# Antibody recognition of a helical face of nitrogen regulatory protein P-II

The site on bacterial nitrogen regulatory protein P-II posed a problem of mixed chemistry. Acidic side chains lay beside an arginine on a largely helical surface, interspersed with aromatic and aliphatic groups. An antibody had to cover the nonpolar surface while finding partners for the charges that it shielded from water.

Target sequence: MNEIKLHPLKKLEIILQGEHREFATDLLDRAGVKGYTIIGNLSGKGAHGMYEGHLMFNEDDVLIMIIAAVPPSLFDSLLEGFLPFFEAHSGVILVSDIQVGRLVKFMG

Starting antibody Fv: VH: QVQLVQSGAEVKKPGASVKVSCKASGYTFTESYMHWVRQAPGQGLEWMGWIYPKDAITNYTQMFQGRVTMTRDTSISTAYMEVSRLRSDDTAVYYCARDPYDRRTGEYTFVWGKGTTVTVSS VL: QSALTQPPSASGSPGQSVTISCTGTSSDIGRYGAVSWYQQHPGKAPKLMIYEVSERASGVPDRFSGSKSGNTASLTVSGLQAEDEADYYCSSWTPNGYFVFGGGTKLTVL

This is the structural model for those sequences.
């Protein structure tokens, strides 16, 4: 019988400037994160007012969000891996507990 | 041809600092990690950290936090590694090693420098 | 994260096969498929032999092969030759962005 199974995961929403995308996706790839989605051309407001760059089209200055659903067992390591980036550059990781629906597949 | 040319041997006293350079050629310097790895006499390889030259992002092993600084000068394709407050057990050969991005389209080449011997003695 | 575990030594006679293991965890080797192997002769820098678990680096003879099962990667050297006598190290990235080496295995050709 086919059915969709819900799997408890952590959702990461990683917001950073587009010029740093490659660092972030490489970290996810090397950690074995199997997939992620990138949303470009974000607008927003920081703690110190409106972010002016969100109104300009420049591939290096445009905010992006990277969305990944990761196993809870990987979560702490991924946060630790992003620490050096956030010490040097602006950005934020938003974290939520989610359930992901997938068709149950035969193991390996 | 990827090449990494390291600076020459150093002899230092305890408490001093050492700065080793690694000049890269044959690839796009900003698009690869540069690892620093040391090897004490008769011992195995010990990863110290890496620098990502494009963004100047560094990551150091916990043992070296507060004692190591990795920098680069992209205009001359050179990475630097500095260890402060040297101790006798910092005596080792220090290697730089180039680790390209995981790209599915190219041949992977992890290339080592020849090493820089640092001797710390009183 | 602990270093990857390798046996400290291995040995074989010329023409034989030897397998060197590299054991990690479900967080590195068991998850990440990019295990690499390096050969180091005395007084020399290490040299990449195998990457991506089983891919031979350019110029590496096909008697060197790599594999992985669960949390353990293996390097197999078949048709041992005297020049294969060296130290062998494995490596892996960890999910937190660290890089780790195994402790090394001294391969002796008897």
């Amino acid at each position: 019988m086919n059915e969709i199974k819900l799997h408890p995961l952590k959702k990461l929403e990683i917001i950073l400037q587009g010029e740093h995308r490659e660092f972030a996706t490489d970290l996810l790839d090397r950690a074995g994160v199997k997939g992620y989605t990138i949303i470009g051309n974000l607008s927003g407001k920081g703690a110190h007012g409106m972010y002016e760059g969100h109104l300009m089209f420049n591939e290096d200055d445009v905010l992006i969000m990277i969305i990944a659903a990761v196993p809870p067992s990987l979560f702490d390591s991924l946060l630790e891996g992003f620490l050096p980036f956030f010490e040097a550059h602006s950005g934020v990781i938003l974290v939520s507990d989610i359930q992901v629906g997938r068709l149950v597949k035969f193991m390996g | 041809q990827v090449q990494l040319v390291q600076s020459g041997a150093e002899v230092k006293k305890p408490g001093a600092s050492v700065k080793v350079s690694c000049k890269a050629s044959g690839y796009t310097f900003t698009e690869s990690y540069m690892h620093w790895v040391r090897q004490a006499p008769g011992q195995g390889l010990e990863w110290m950290g890496w620098i990502y030259p494009k963004d100047a992002i560094t990551n150091y092993t916990q043992m070296f936090q507060g004692r190591v600084t990795m920098t680069r000068d992209t205009s001359i394709s050179t990475a630097y590694m500095e260890v402060s407050r040297l101790r006798s057990d910092d005596t080792a050969v220090y290697y730089c090693a180039r680790d390209p991005y995981d790209r599915r389209t190219g041949e992977y080449t992890f290339v080592w420098g020849k090493g820089t011997t640092v001797t710390v003695s009183s | 994260q602990s270093a990857l575990t390798q046996p400290p030594s291995a040995s074989g006679s010329p023409g034989q096969s030897v397998t060197i293991s590299c054991t990690g965890t479900s967080s590195d080797i068991g998850r990440y498929g990019a295990v690499s192997w390096y050969q180091q002769h005395p007084g020399k820098a290490p040299k990449l032999m195998i990457y991506e678990v089983s891919e031979r680096a350019s110029g590496v003879p096909d008697r060197f092969s790599g594999s992985k099962s669960g949390n353990t990667a293996s390097l197999t050297v078949s048709g041992l030759q005297a020049e294969d006598e060296a130290d062998y190290y494995c490596s892996s990235w960890t999910p937190n962005g660290y890089f780790v080496f195994g402790g090394g295995t001294k391969l002796t050709v008897l």

All structures and outcomes were computed rather than measured, with each effect inferred by comparing modelled interfaces. Antibody residues carry H: for the heavy chain or L: for the light chain, and target residues have no prefix. Numbering is sequential along each chain and follows no antibody convention.

In the starting model, CDR-H2 covered F23, P84 and F85, CDR-H3 met E22, D26 and R30, and CDR-L3 extended from R30 towards S77 and E80. Each candidate was built on and compared with the reference, the best design at that stage, which was initially the starting Fv.

## 1. Mutation of L:N96

L:N96→Y caused a large decrease in predicted affinity. The CDR-L3 asparagine had rested against S77 and E80 and hydrogen-bonded to the latter. The tyrosine candidate could not be placed reliably, so its contacts were unknown, although the ring may have been too bulky for a position so close to the helix. The reference was retained.

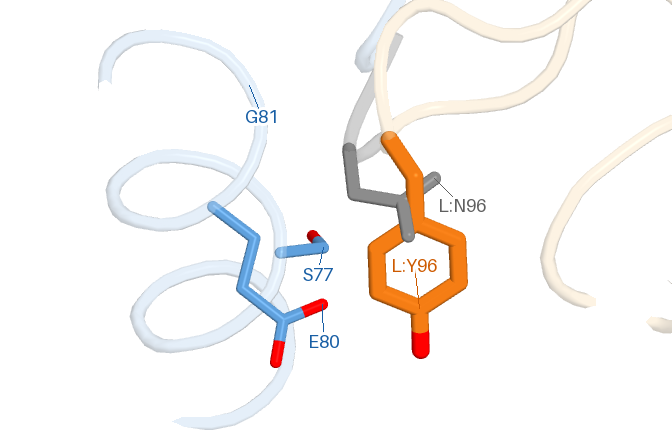
L:N96→Y near S77, E80 and G81, with the old side chain in gray, the new one in orange and target residues in blue. Throughout, dashed lines are the polar contacts of just the one model drawn; the description keeps to bonds found in a majority of the models.

## 2. Mutations of H:P100 and H:Y101

H:P100→Y and H:Y101→R together increased predicted affinity substantially. In CDR-H3, the proline backbone had hydrogen-bonded to R30, which the new tyrosine only grazed. H:Y101 had lain against E22 and D26, whereas H:R101 formed salt bridges with D26 and D29, despite approaching the positive R30. The unchanged H:R103 also engaged T25 and D29.

Better charge pairing along this acidic helix was a plausible explanation, but neither mutation was tested alone. Both were carried into the new reference.

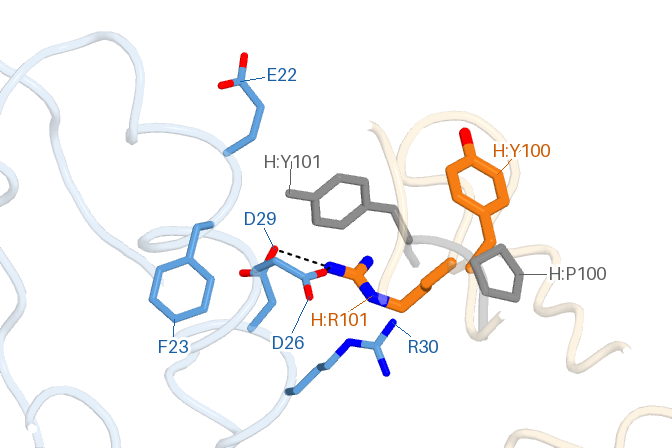
H:P100→Y and H:Y101→R beside E22, F23, D26, D29 and R30.

## 3. Mutations of H:K54 and H:T58

Predicted affinity decreased with H:K54→Y and H:T58→N, both in CDR-H2. The lysine had formed a salt bridge with E22 and a hydrogen bond to the E19 backbone. Tyrosine contacted E19 and H20 and hydrogen-bonded to E19, but offered no positive charge. Position 58 remained marginal to P84, while H:Y33 lost its hydrogen bond to D26. These polar losses may have outweighed the new contacts, and the pair was discarded.

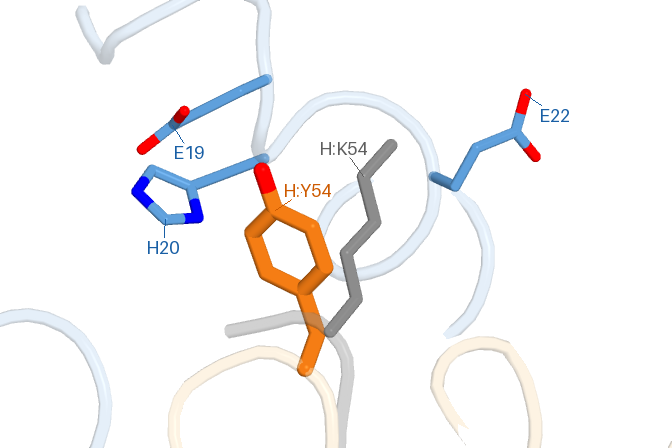
H:K54→Y with E19, H20 and E22.

## 4. Mutations of H:Y52 and H:K54

Combining H:Y52→W with H:K54→D decreased predicted affinity sharply. Tryptophan preserved the tyrosine's contact with F23 and also reached E22. Aspartate, however, lost the lysine's bonds to E19 and E22, and H:R101 no longer paired with D26. A carboxylate was probably ill suited to this acidic edge, although the larger ring could also have contributed. Neither mutation was kept.

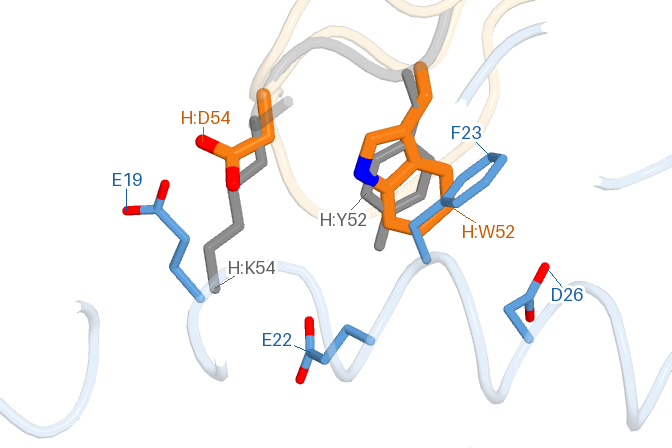
H:Y52→W and H:K54→D alongside E19, E22, F23 and D26.

## 5. Mutations of H:Y33 and L:N96

A large decrease in predicted affinity followed H:Y33→E and L:N96→H. The CDR-H1 tyrosine had contacted F23 and R30 while hydrogen-bonding to D26, and the asparagine had bonded to E80. No dependable binding geometry emerged, leaving any explanation tentative. Glutamate might have repelled D26, and histidine again introduced a ring near S77 and E80. The reference stood.

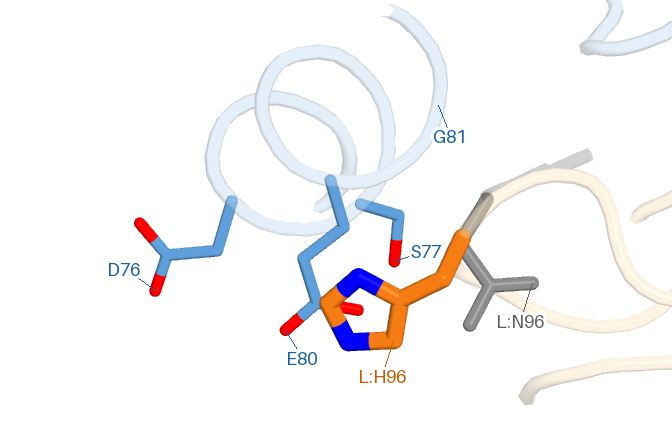
L:N96→H, overlaid on the earlier design's pose, near D76, S77, E80 and G81.

## 6. Mutation of L:G97

L:G97→A increased predicted affinity. Like glycine, alanine made only glancing contact with L27 and G81. Elsewhere, H:R103 settled against T25, H:D55 rearranged its contacts at H20 and H89, and H:K54 lost its salt bridge. These changes did not clearly explain the gain, though the added methyl group may have restrained CDR-L3. This candidate became the reference.

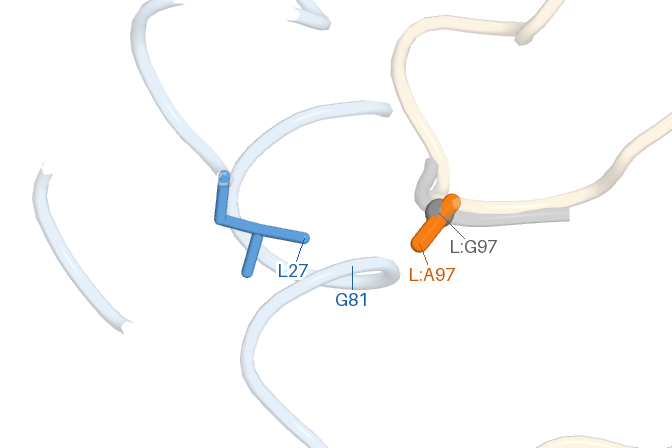
L:G97→A next to L27 and G81.

## 7. Mutations of H:E31 and H:I57

With H:E31→Y and H:I57→T, predicted affinity decreased markedly. The CDR-H1 glutamate had made no persistent contact, whereas tyrosine reached E22. Threonine kept the isoleucine's contacts with F23, P84 and F85 and hydrogen-bonded to H89, while H:K54 lost its bond to E19. A hydroxyl group may have been costly on this nonpolar patch, but the tyrosine could equally have been responsible. Both mutations were dropped.

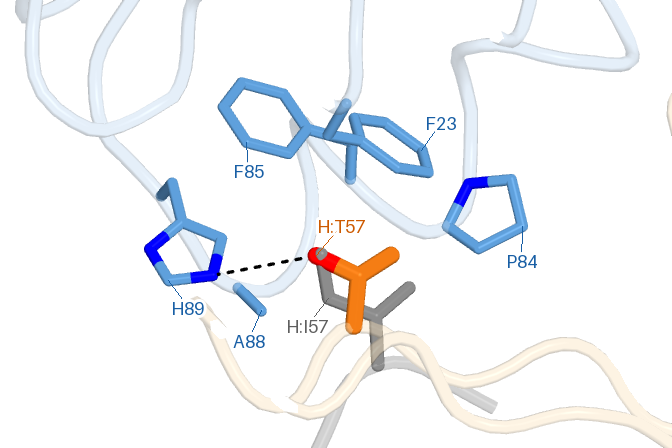
H:I57→T among F23, P84, F85, A88 and H89.

## 8. Mutations of H:R104 and L:D28

H:R104→D and L:D28→N left predicted affinity essentially unchanged. Neither the CDR-H3 nor the CDR-L1 position contacted the target consistently, before or after mutation. Their distance from the surface probably explained why even a charge reversal was tolerated. The reference was kept.

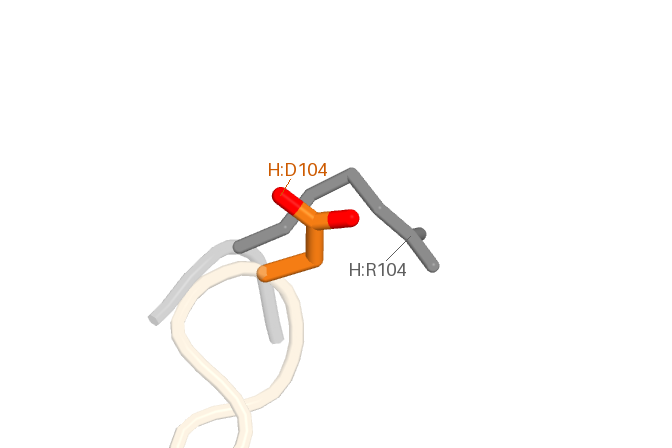
H:R104→D, with no target residue close enough to be drawn.

## 9. Mutation of H:I57

Predicted affinity held steady after H:I57→V. Valine no longer reached H89 but still covered F23, P84 and F85, suggesting that the shorter aliphatic side chain sufficed for this patch. H:K54 regained its salt bridge with E22, and H:D55 returned to H20, without a net benefit. The reference retained isoleucine.

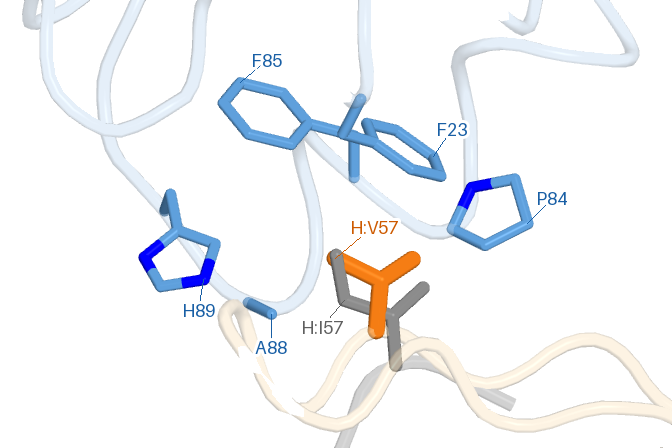
H:I57→V facing F23, P84, F85, A88 and H89.

## 10. Mutations of H:Y52 and H:D99

H:Y52→T with H:D99→I produced a steep decrease in predicted affinity. The pair removed an aromatic partner of F23 and the carboxylate that formed a salt bridge with R30. The resulting complex was too uncertain for new contacts to be assigned. Either loss could have mattered, since threonine offered little surface and isoleucine no countercharge. The candidate was set aside.

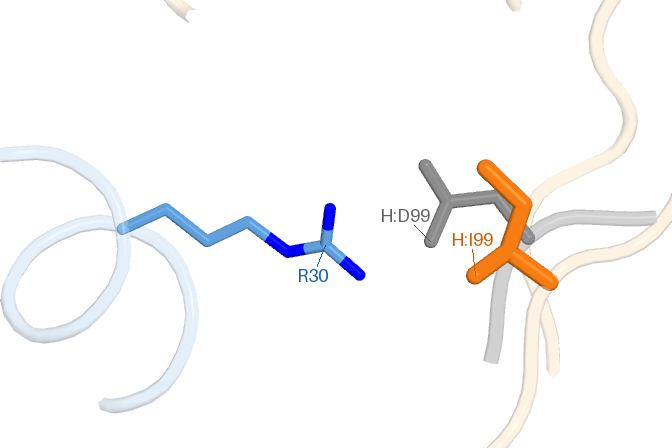
H:D99→I near R30, superimposed on the earlier design's pose.

## 11. Mutations of H:R103 and L:Y32

H:R103→K and L:Y32→R had no appreciable effect on predicted affinity. Lysine preserved the arginine's salt bridge with D29 and hydrogen bonds to T25 and Y36, though not its bond to the E22 backbone. In CDR-L1, the tyrosine had skimmed G32, and arginine stayed similarly peripheral to D29 and G32. Either long cation therefore seemed adequate at H:103. Neither mutation was adopted.

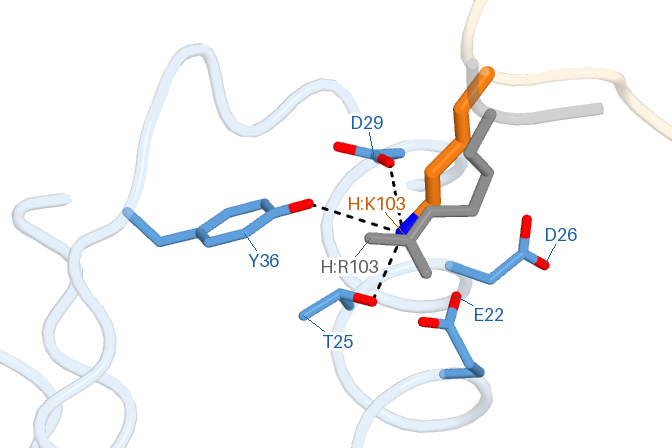
H:R103→K with E22, T25, D26, D29 and Y36.

## 12. Mutations of H:A56 and H:I57

Predicted affinity increased when H:A56→N accompanied H:I57→V. Alanine had made no lasting contact, and asparagine merely brushed A88. Valine again covered F23, P84 and F85 while relinquishing H89, and H:D55 contacted H20.

Because valine alone had been neutral against the same reference, the gain appeared to depend on asparagine, at least in this combination. Its slight contact explained little, and an effect on CDR-H2 conformation remained conjectural. Both mutations entered the reference.

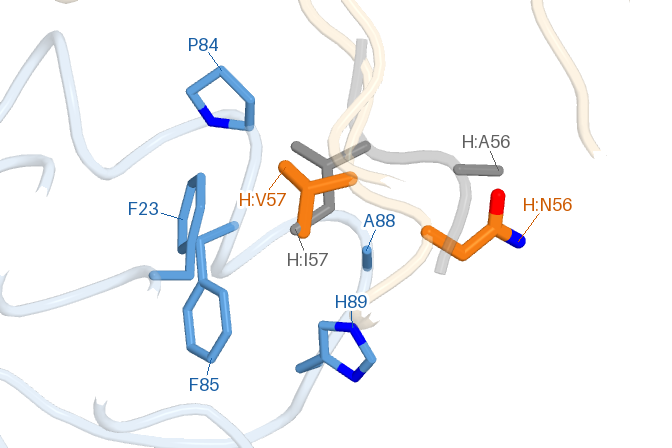
H:A56→N and H:I57→V near F23, P84, F85, A88 and H89.

## 13. Mutations of H:S32 and L:E55

The pair H:S32→A and L:E55→K made little difference to predicted affinity. These positions, in CDR-H1 and CDR-L2, stayed clear of the target with either side chain. A hydrogen bond appeared between L:R31 and the A31 backbone but brought no evident advantage. The reference was unchanged.

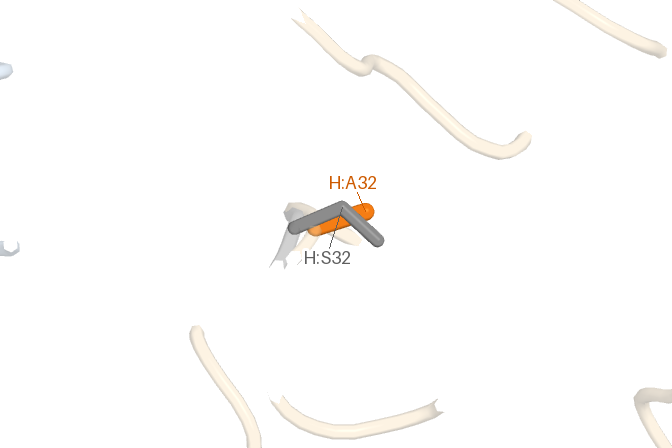
H:S32→A, which had no target residue near enough to show.

## 14. Mutations of L:R31 and L:A34

L:R31→G and L:A34→S gave much the same predicted affinity as the reference. Glycine removed the arginine's faint contact with S73, and neither alanine nor serine engaged the target. This part of CDR-L1 apparently contributed little, and the mutations were not carried forward.

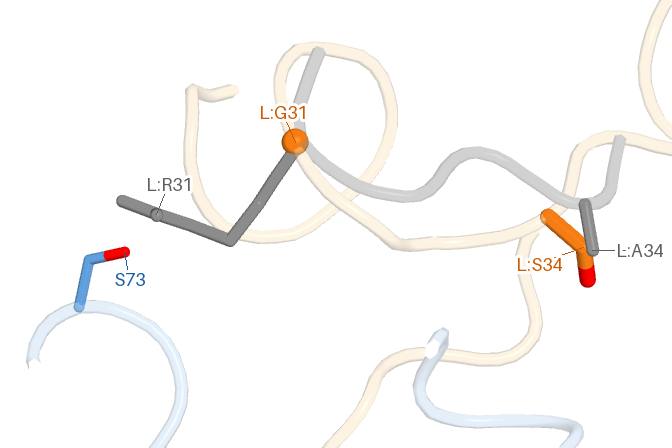
L:R31→G and L:A34→S, shown with S73.

## 15. Mutation of L:A97

L:A97→L decreased predicted affinity. In the current reference, alanine sat against G81. Leucine instead reached F23 and L27, and L:N96 regained a hydrogen bond to E80, so the contacts alone did not account for the decrease. Taken with the earlier glycine comparison, the result suggested room for a methyl group but a penalty for greater bulk. Alanine was retained.

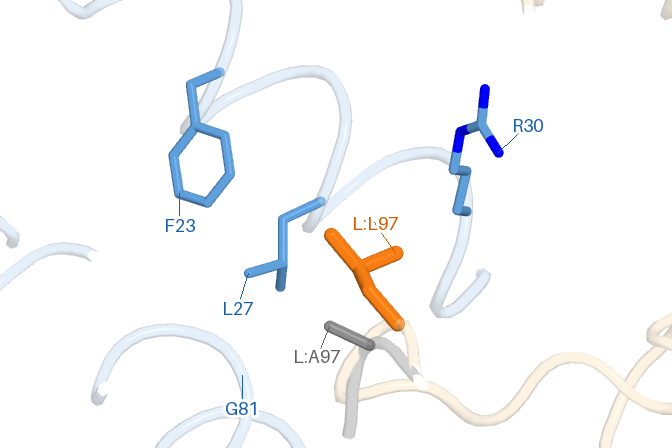
L:A97→L beside F23, L27, R30 and G81.

## 16. Mutations of L:Y32 and L:N96

After L:Y32→N and L:N96→D, predicted affinity remained about level. The tyrosine had by then contacted G32 and L74, whereas its replacement only approached R30. At L:96, aspartate kept the contact with S77 but placed a negative charge near E80. Its tolerance suggested that a small polar shape mattered more than neutrality, although compensation between the mutations was possible. The reference stayed in place.

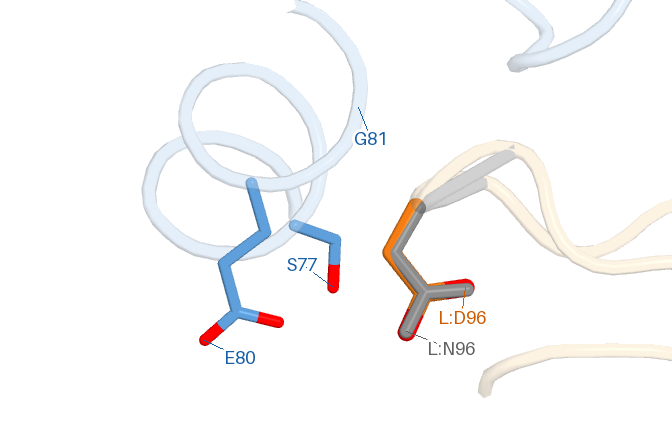
L:N96→D adjacent to S77, E80 and G81.

## 17. Mutation of L:N96

A decrease in predicted affinity resulted from L:N96→I. Where asparagine had met S77 and E80, isoleucine contacted L27, A31, S77, L78 and G81. Across the interface, however, H:Y33 lost its hydrogen bond to D26, and H:R101 its salt bridge to the same residue. Burying the branched side chain may have shifted the antibody at the expense of these polar contacts. The mutation was not kept.

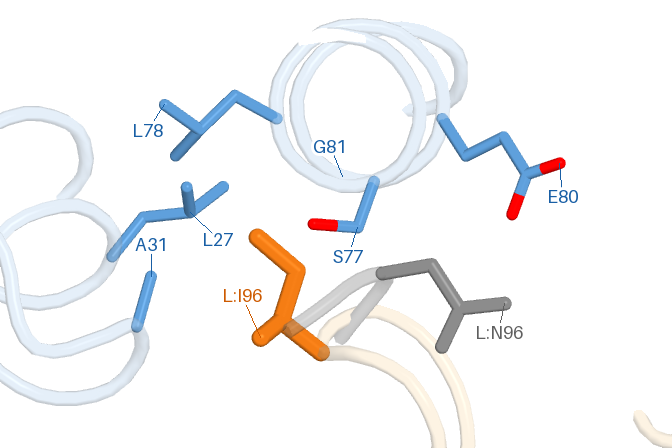
L:N96→I among L27, A31, S77, L78, E80 and G81.

## The resulting design and the requirements of the site

Candidate 12 was the best design overall, combining H:A56→N, H:I57→V, H:P100→Y, H:Y101→R and L:G97→A. Its interface was modelled with confidence, and its predicted affinity was far higher than that of the starting Fv.

Final antibody Fv: VH: QVQLVQSGAEVKKPGASVKVSCKASGYTFTESYMHWVRQAPGQGLEWMGWIYPKDNVTNYTQMFQGRVTMTRDTSISTAYMEVSRLRSDDTAVYYCARDYRDRRTGEYTFVWGKGTTVTVSS VL: QSALTQPPSASGSPGQSVTISCTGTSSDIGRYGAVSWYQQHPGKAPKLMIYEVSERASGVPDRFSGSKSGNTASLTVSGLQAEDEADYYCSSWTPNAYFVFGGGTKLTVL

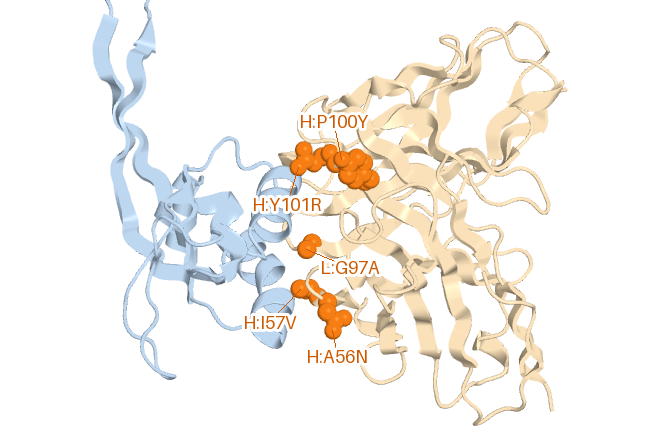
The final complex, with the target in pale blue, the antibody in pale orange and side chains that differ from the start as orange spheres.

The predictions favored charge complementarity along the helix bearing D26, D29 and R30. Arginine at H:101 and arginine or lysine at H:103 served the acidic groups, while H:D99 paired with R30 and H:Y33 hydrogen-bonded to D26. At the edge, H:K54 met E19 and E22, and H:D55 met H20 and H89. Candidates replacing H:Y33, H:K54 or H:D99 all fared worse, although each carried another mutation.

The patch formed by F23, P84 and F85 was best served by aromatic H:W50 and H:Y52 and by valine or isoleucine at H:57, with asparagine favored beside valine at H:56. In CDR-L3, L:W93 and L:P95 supplied contacts around R30 and A31, and the models preferred a small polar residue at L:96 and alanine at L:97.

The predictions argued against rings or a branched hydrophobe at L:96, leucine at L:97 and, more tentatively, acids facing E22 or D26 and a hydroxyl at H:57. Mutations away from the surface offered little, and broader nonpolar contact was no advantage when it came with the loss of polar partners for D26.